The binder, an antibody Fv, covered a patch of the RNA-binding S4 domain-containing protein from a Bacillota bacterium. This surface consisted mainly of two helical stretches and the loop between them, mixing hydrophobic side chains with basic and polar ones. All structures and binding outcomes here came from computation, not from experiment.

Target sequence: MTERVTEVKITTDSIALDQFLKWARVVPSGGMAKQLIQAGQVLVNGRCETKRSRRLTVGDEVEVRGLGRFYLGK

Starting Fv: VH: QVQLVQSGAEVKKPGASVKLSCKASGFIPANLVISWVRQAPGQGLEWMGEILLSKGITNYAQKFQGRVTITADTSTSTAYMELSSLRSEDTAVYYCARLIFGDPEGGVLIATSYFDSWGQGTLVTVSS VL: DIQMTQSPSSLSASVGDKVTITCHASQGIDNYLAWYQQKPGKAPKPLIYAASNLQSGVPSRFSGGGSGADYTLTISSLQPEDFATYYCQQSYDDPLTFGQGTKVEIK

In silico complex, binder last:
Amino acid sequence: MTERVTEVKITTDSIALDQFLKWARVVPSGGMAKQLIQAGQVLVNGRCETKRSRRLTVGDEVEVRGLGRFYLGK
Amino acid sequence: QVQLVQSGAEVKKPGASVKLSCKASGFIPANLVISWVRQAPGQGLEWMGEILLSKGITNYAQKFQGRVTITADTSTSTAYMELSSLRSEDTAVYYCARLIFGDPEGGVLIATSYFDSWGQGTLVTVSS
Amino acid sequence: DIQMTQSPSSLSASVGDKVTITCHASQGIDNYLAWYQQKPGKAPKPLIYAASNLQSGVPSRFSGGGSGADYTLTISSLQPEDFATYYCQQSYDDPLTFGQGTKVEIK
Repeated sequence: MTERVTEVKITTDSIALDQFLKWARVVPSGGMAKQLIQAGQVLVNGRCETKRSRRLTVGDEVEVRGLGRFYLGK
Repeated sequence: QVQLVQSGAEVKKPGASVKLSCKASGFIPANLVISWVRQAPGQGLEWMGEILLSKGITNYAQKFQGRVTITADTSTSTAYMELSSLRSEDTAVYYCARLIFGDPEGGVLIATSYFDSWGQGTLVTVSS
Repeated sequence: DIQMTQSPSSLSASVGDKVTITCHASQGIDNYLAWYQQKPGKAPKPLIYAASNLQSGVPSRFSGGGSGADYTLTISSLQPEDFATYYCQQSYDDPLTFGQGTKVEIK
């Protein structure tokens, strides 16, 4: 049902997880990104991540529970 | 399209609390974000906070932190805003509004946010 | 917080006039700007998003421009239904903030 993975292209070598969620428009703001991450709603490469500053690079996969899966591309 | 219907006007005394509702109908997206925005008589618009309805995740303006509580009932697609310790300067029309965000074009995102749908407004009068 | 300052606070104009309203942000906001129209007793209505994109159903006499910290709303030929208060709003950073409004009145 939620098997679709959306590619999100980044223009930098890396991006912080909270910046990525805002960049990908998963959330409208950094404040909401913070709340979502700290509530355990975000997985990076299949593992729950609660650190908003987690660095992501091309090839990483981010899942937000109930909202979708996102793949970092170029 | 999302349509937003708010609860009716309220008259309160200073020190009381008020809880307003905002029911969403129509096509309810999984990423529905509702904000509360107020407008004092003859004044401009002031953003109070927002909720991601499906998750109950909130973000409040610092000015209202500690006095405002935004909640949701996903079974009825309804957001609620409770404002406590009311003062006369809290007299205002309180709007709920749906925040559009996200990029329908995919890939490279142009981040924009704006309020495409507004409730009719709820007047809260705080008088001694 | 990002402060949004509109100019002018009010103006009087005649039908057919070109009207320009400015909005100054206290920092650059990278086109994260929307414009709203509000008539008395009504909720605001979106006009423009992302600084220059016209909302569906908004007449083409409305246009938006600018960049960085300075933005404009232009009504090329004012119509009777355009007498209202106009607000800008930034979405670059939270909290979302609005300009103080510009009231456009009949001359």

Numbering runs sequentially along each chain rather than following an antibody scheme. Binder residues are marked VH or VL, and unmarked residues belong to the target. Each variant was compared with its parent, the best design up to that point.

## Variant 1

In VH I51H + VH K55G + VL D94N, the original VH I51 grazed M32, VH K55 hydrogen-bonded to Q41 and the R65 backbone, and VL D94 rested on S29. The combination was predicted to be very harmful and was dropped. No reliable pose emerged, so the responsible mutation could not be identified.

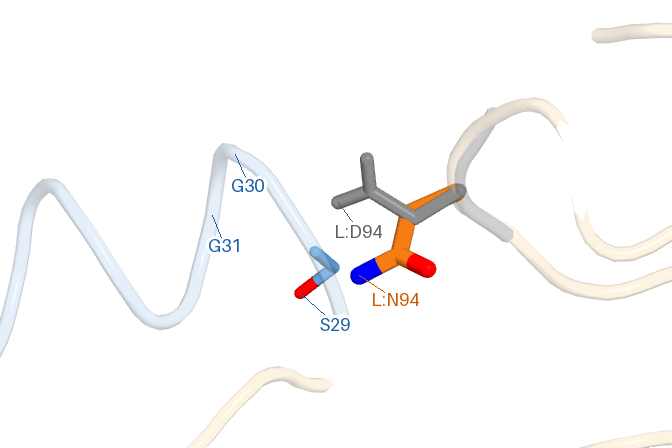
VL D94N laid onto the parent's pose near S29, G30 and G31, with the old side chain gray, the new one orange and target residues blue. The close-ups each come from a single predicted structure, whose polar contacts are dashed; a bond that most other predictions lack is treated as absent in the text.

## Variant 2

VH F101S replaced a CDR-H3 ring that lay across R25, V26, V27 and P28. Predicted to be very helpful, it became the parent. The serine kept only R25, but VH N31 gained a hydrogen bond to the V26 backbone, VH K55 reached L36 and VH I57 reached M32. VH L109 lost R25, and VL Y92 lost K22. In this background, removing the ring may have let neighboring loops settle better.

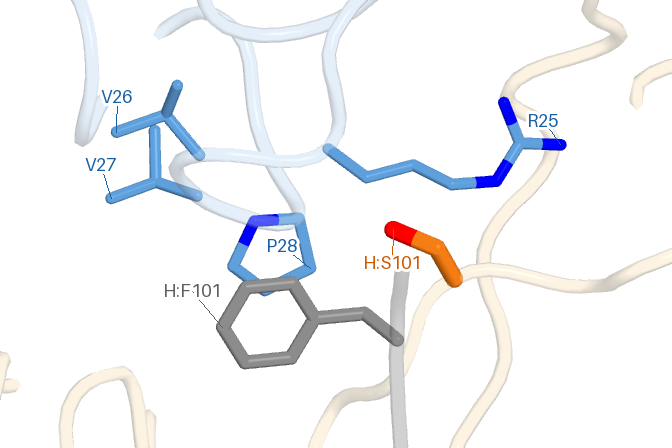
VH F101S beside R25, V26, V27 and P28.

## Variant 3

VH I100V + VH D103E + VH P104D altered CDR-H3 residues that, respectively, brushed P28, brushed R25 and made no lasting contact. The set was predicted to be harmful and was not kept. Those contacts stayed as they were, and VH A111 gained a backbone hydrogen bond to K22, leaving the decline unexplained.

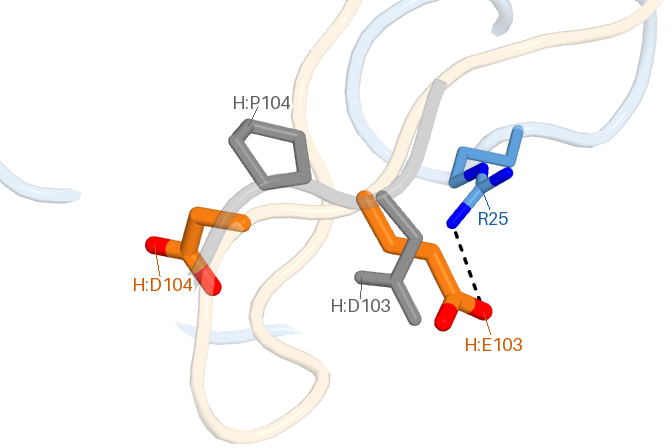
VH D103E and VH P104D near R25.

## Variant 4

Before VH A30H + VH N31F + VH A111Y, VH A30 skimmed G66 and L67, VH N31 bonded to the V26 backbone, and VH A111 sat against K22. This variant was predicted to be very harmful and was discarded. It could not be placed with confidence; the added rings may have crowded the interface, and phenylalanine could not supply the asparagine's hydrogen bond.

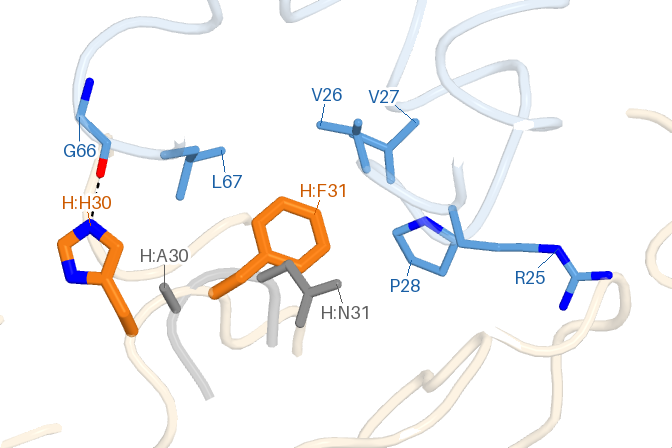
VH N31F and VH A30H near V26, P28, G66 and L67.

## Variant 5

VH I110R exchanged an isoleucine in marginal contact with W23. The mutation was predicted to be harmless but brought no gain, so the parent stayed. Arginine also only grazed W23, suggesting that the position contributed little in this pose, while VH L109 lost W23 and VL D94 lost G31.

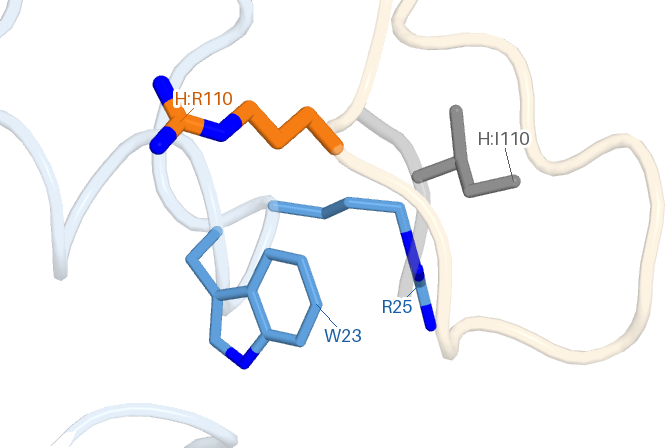
VH I110R near W23 and R25.

## Variant 6

VH I57P changed a CDR-H2 side chain nestled against M32, Q35 and L36. It was predicted to be very harmful and was rejected. No trustworthy pose remained. Proline probably covered this largely hydrophobic helix face poorly, and may also have distorted the binder's backbone.

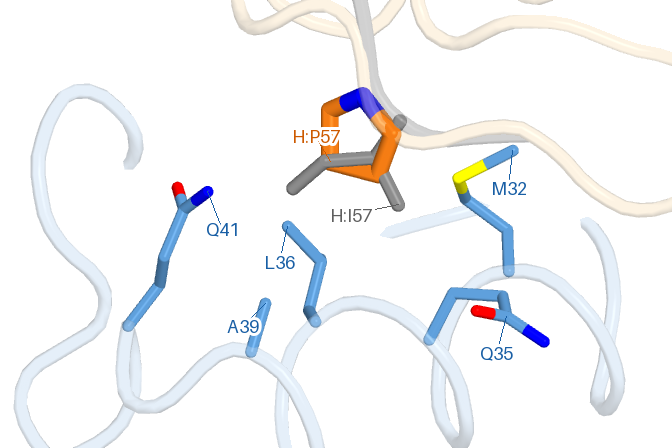
VH I57P facing M32, Q35 and L36.

## Variant 7

VH V33L + VH S101Y + VL Y32W enlarged residues that met P28, R25 and, faintly, K22, respectively. Together they were predicted to be very harmful, and the parent was retained. VH L33 added M32, VH Y101 spread over V27 and P28 and bonded to the V26 and V27 backbone, and VL W32 pressed on K22. VH I57, however, lost L36, so the extra bulk may have displaced CDR-H2.

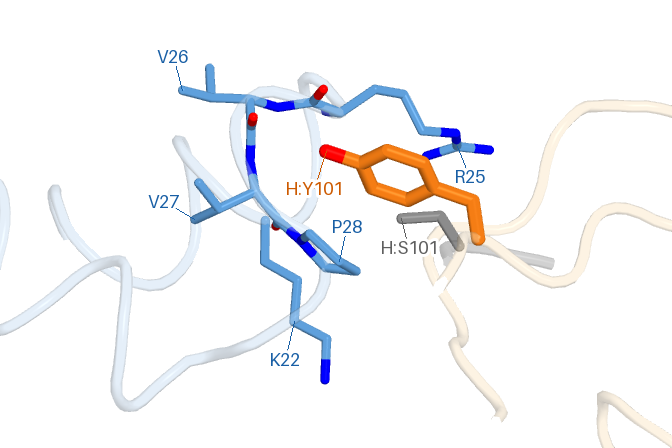
VH S101Y beside K22, R25, V26, V27 and P28.

## Variant 8

In VH E50Y + VH L99I + VH I110L, the original VH E50 hydrogen-bonded to S29 and touched M32, VH L99 lay on P28, and VH I110 brushed W23. The prediction was very harmful, and the variant was set aside. Its pose was uncertain. A bulky tyrosine replacing the partner of S29 was a plausible cause, but was not tested alone.

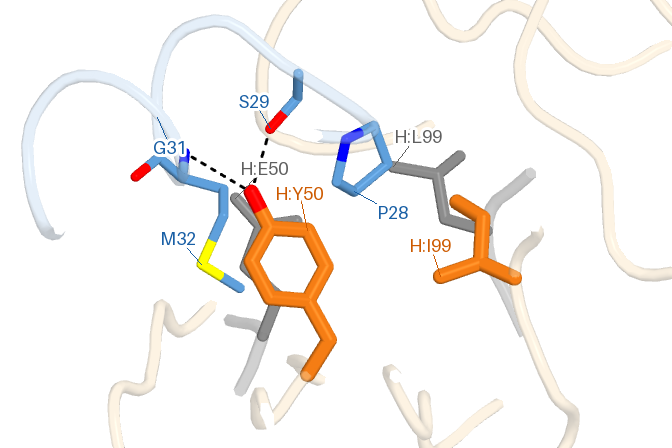
VH E50Y and VH L99I near P28, S29 and M32.

## Variant 9

VH V33L + VH L109I + VH S113G affected a valine on P28, a leucine on W23, and a serine that touched P28 and bonded to its backbone. The trio was predicted to be very harmful and was not adopted. VH L33 again added M32, but VH I109 and VH G113 hardly reached their partners. Losing the serine's hydrogen bond may have mattered, although VH V33L was also shared with variant 7.

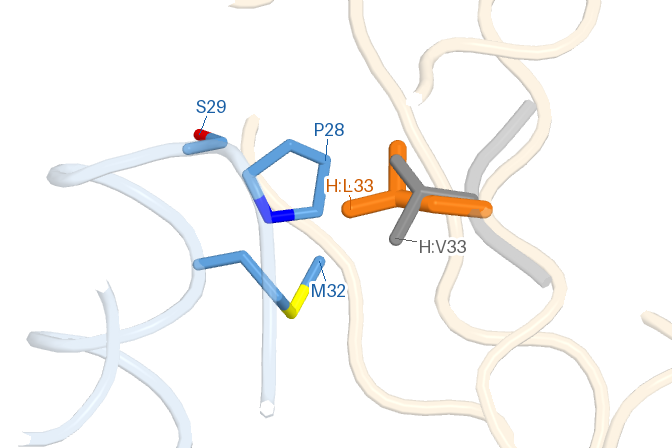
VH V33L near P28, S29 and M32.

## Variant 10

VH D103Q neutralized an aspartate that only just reached R25. This single mutation was predicted to be very harmful, leaving the parent in place. Glutamine kept the faint contact, and VL D94 lost G31. The contacts explained little, though a negative charge may have suited this basic surface at longer range.

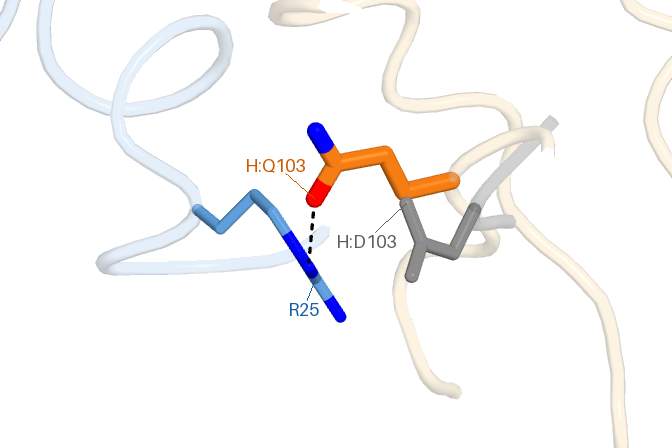
VH D103Q near R25.

## Variant 11

VH K55L + VH S101F + VH I110R replaced a lysine that touched L36 and bonded to Q41 and the R65 backbone, a serine on R25, and an isoleucine grazing W23. The combination was predicted to be helpful and became the parent. The pose shifted: VH L55 kept only slight contacts, VH F101 covered R25, V27 and P28, and VH R110 lay against W23 and R25, bonding to the W23 backbone. VH P104 reached F70, while VH N31 lost its bond to V26. Since serine had earlier outperformed phenylalanine and VH I110R alone had been neutral, the benefit probably depended on the combination.

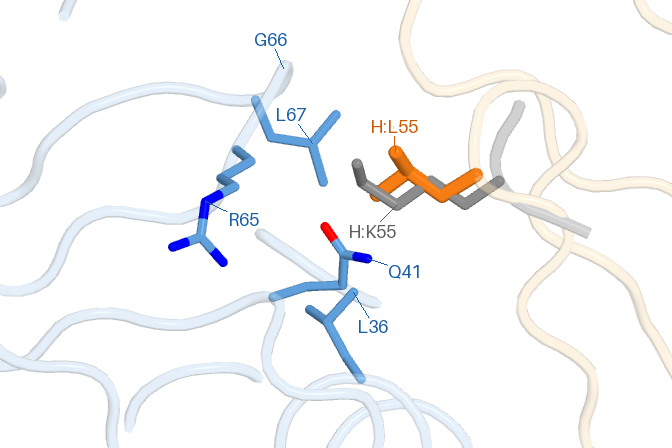
VH K55L near L36, Q41 and R65.

## Variant 12

Ahead of VH N31V + VH P104I + VH R110F, VH N31 skimmed L67, VH P104 touched R25, V26 and F70, and VH R110 engaged W23 and R25. The variant was predicted to be very harmful and was abandoned. VH V31 leaned on L67, but VH I104 kept only F70, VH F110 scarcely reached R25, and VH V33 lost P28 and M32. A looser hold on the target's loop was the likely cost.

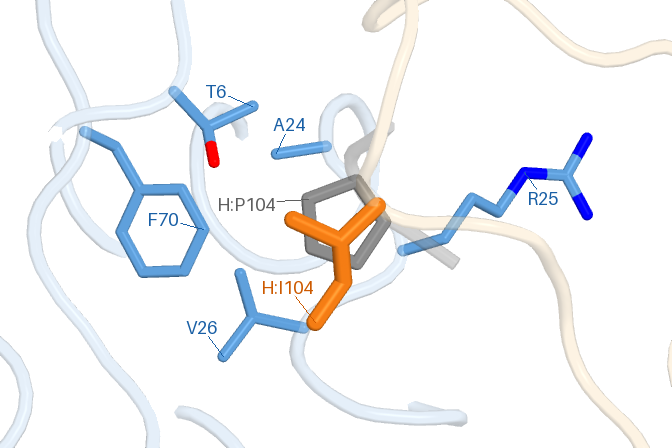
VH P104I near R25, V26 and F70.

## Variant 13

VH N59K + VH F101R + VH G102A replaced an asparagine bonded to S29 and touching G31 and M32, the ring over R25, V27 and P28, and a glycine grazing R25. These mutations were predicted to be very harmful and were dropped. No dependable pose was found; the added positive charges may have been repelled by the basic surface.

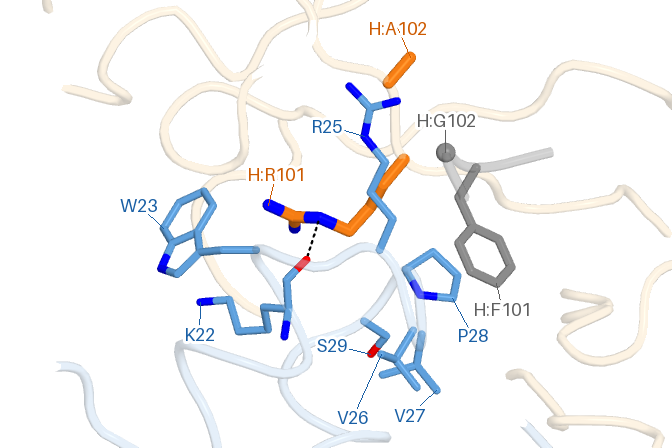
VH F101R and VH G102A near K22, R25, V27 and P28.

## Variant 14

VH D103E + VH L109N + VL Y32F changed peripheral residues: VH D103 brushed A24 and R25, VH L109 had no persistent contact, and VL Y32 brushed R25. Predicted to be helpful, this variant became the parent. Of the new residues, only VL F32 touched the target, faintly, at K22. Elsewhere, VH N31 regained its V26 bond and VH L52 reached V27 and L36, although contacts with M32, S29 and F70 were lost. The gain appeared indirect and could not be assigned to one mutation.

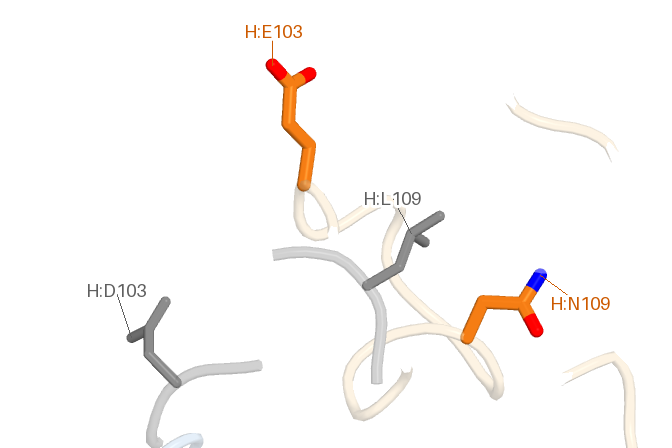
VH D103E and VH L109N, with the old binder laid onto the new pose and no target residue close enough to draw.

## Variant 15

VH F101G removed the ring that now spanned K22, R25, V27 and P28. The mutation was predicted to be harmful and was not retained. Glycine only grazed R25 and P28, and despite new backbone bonds nearby, VH L52 lost V27 and L36. Unlike in the starting design, the ring seemed to support this pose.

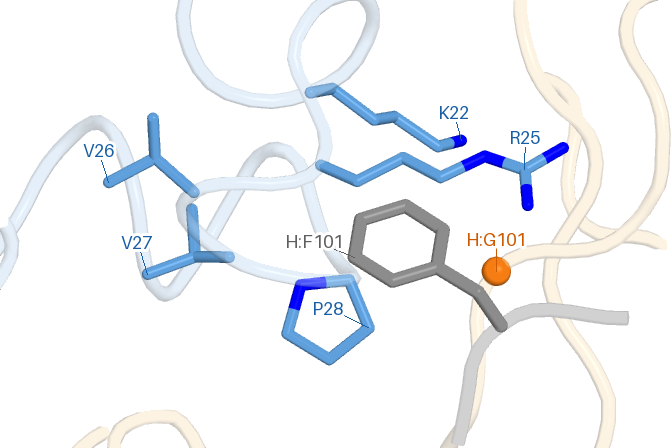
VH F101G beside K22, R25, V27 and P28.

## Variant 16

VH F101Y added a hydroxyl to the same ring on K22, R25, V27 and P28. It was predicted to be harmful, so phenylalanine stayed. Tyrosine kept those contacts and bonded to the V27 backbone, but VH R110 lost W23 and VH A111 lost K22. Accommodating the hydroxyl may have moved the rest of CDR-H3.

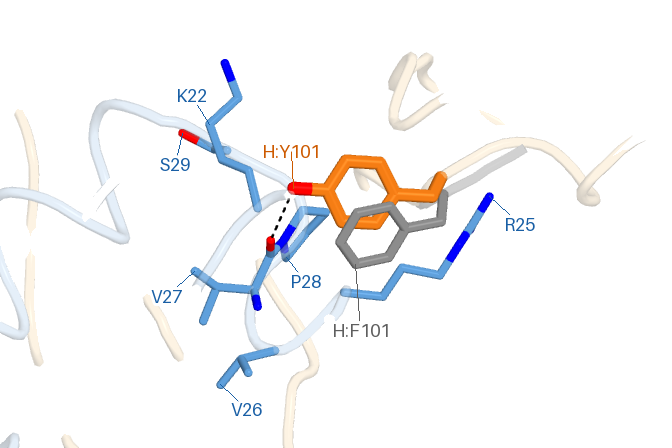
VH F101Y beside K22, R25, V27 and P28.

## Variant 17

VH P104D replaced a proline resting on R25. The exchange was predicted to be harmless, without improvement, and was not carried forward. Aspartate kept the contact but formed no salt bridge, which may explain why its charge added nothing.

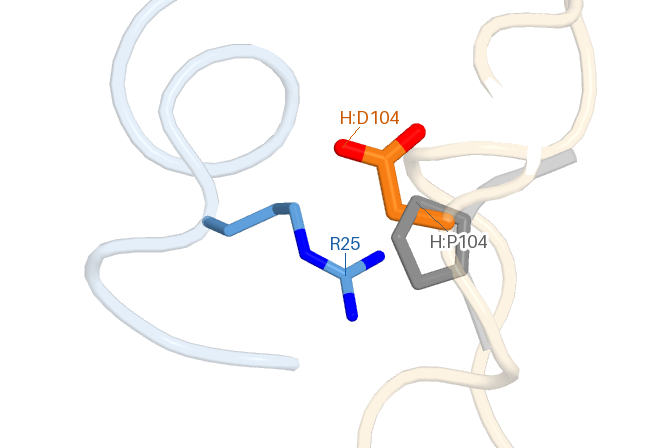
VH P104D near R25.

## The final design and the target's preferences

Variant 14 was the best overall, with a confidently modelled interface and a large predicted improvement over the start. It carried VH K55L + VH D103E + VH L109N + VH I110R + VL Y32F, with VH F101 restored.

Final Fv: VH: QVQLVQSGAEVKKPGASVKLSCKASGFIPANLVISWVRQAPGQGLEWMGEILLSLGITNYAQKFQGRVTITADTSTSTAYMELSSLRSEDTAVYYCARLIFGEPEGGVNRATSYFDSWGQGTLVTVSS VL: DIQMTQSPSSLSASVGDKVTITCHASQGIDNFLAWYQQKPGKAPKPLIYAASNLQSGVPSRFSGGGSGADYTLTISSLQPEDFATYYCQQSYDDPLTFGQGTKVEIK

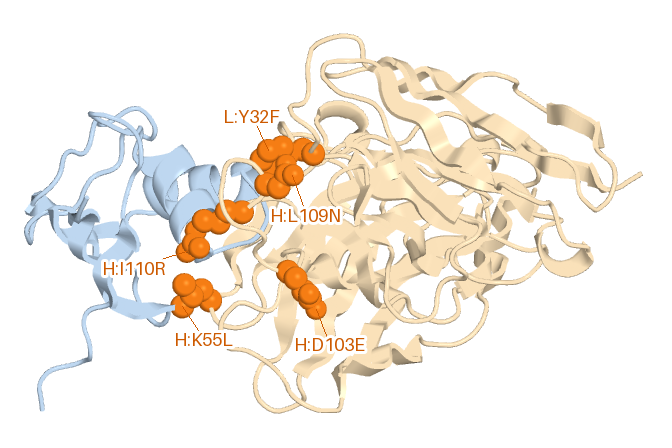
The final complex, with the target pale blue, the binder pale orange and side chains that differ from the start as orange spheres.

The predictions favored hydrophobic cover for two areas: VH V33, VH L99 and VH F101 around P28, and VH L52 and VH I57 on the M32 and L36 helix face. Polar side chains secured the target's backbone, with VH N31 at V26, VH R110 at W23 and VH S113 at P28. VH E50 bonded to S29, VH N59 bonded to Q35, and VL D94 formed a salt bridge with K34. Many of these roles rested on modelled contacts rather than isolated mutations.

VH position 101 depended on context: serine was favored initially, but phenylalanine beat glycine and tyrosine in the final background. The predictions argued against proline at VH 57, glutamine in place of the acid at VH 103 and, less specifically, combinations that added bulk or positive charge at the center of the interface. Extra contacts at a mutated site often came with losses elsewhere.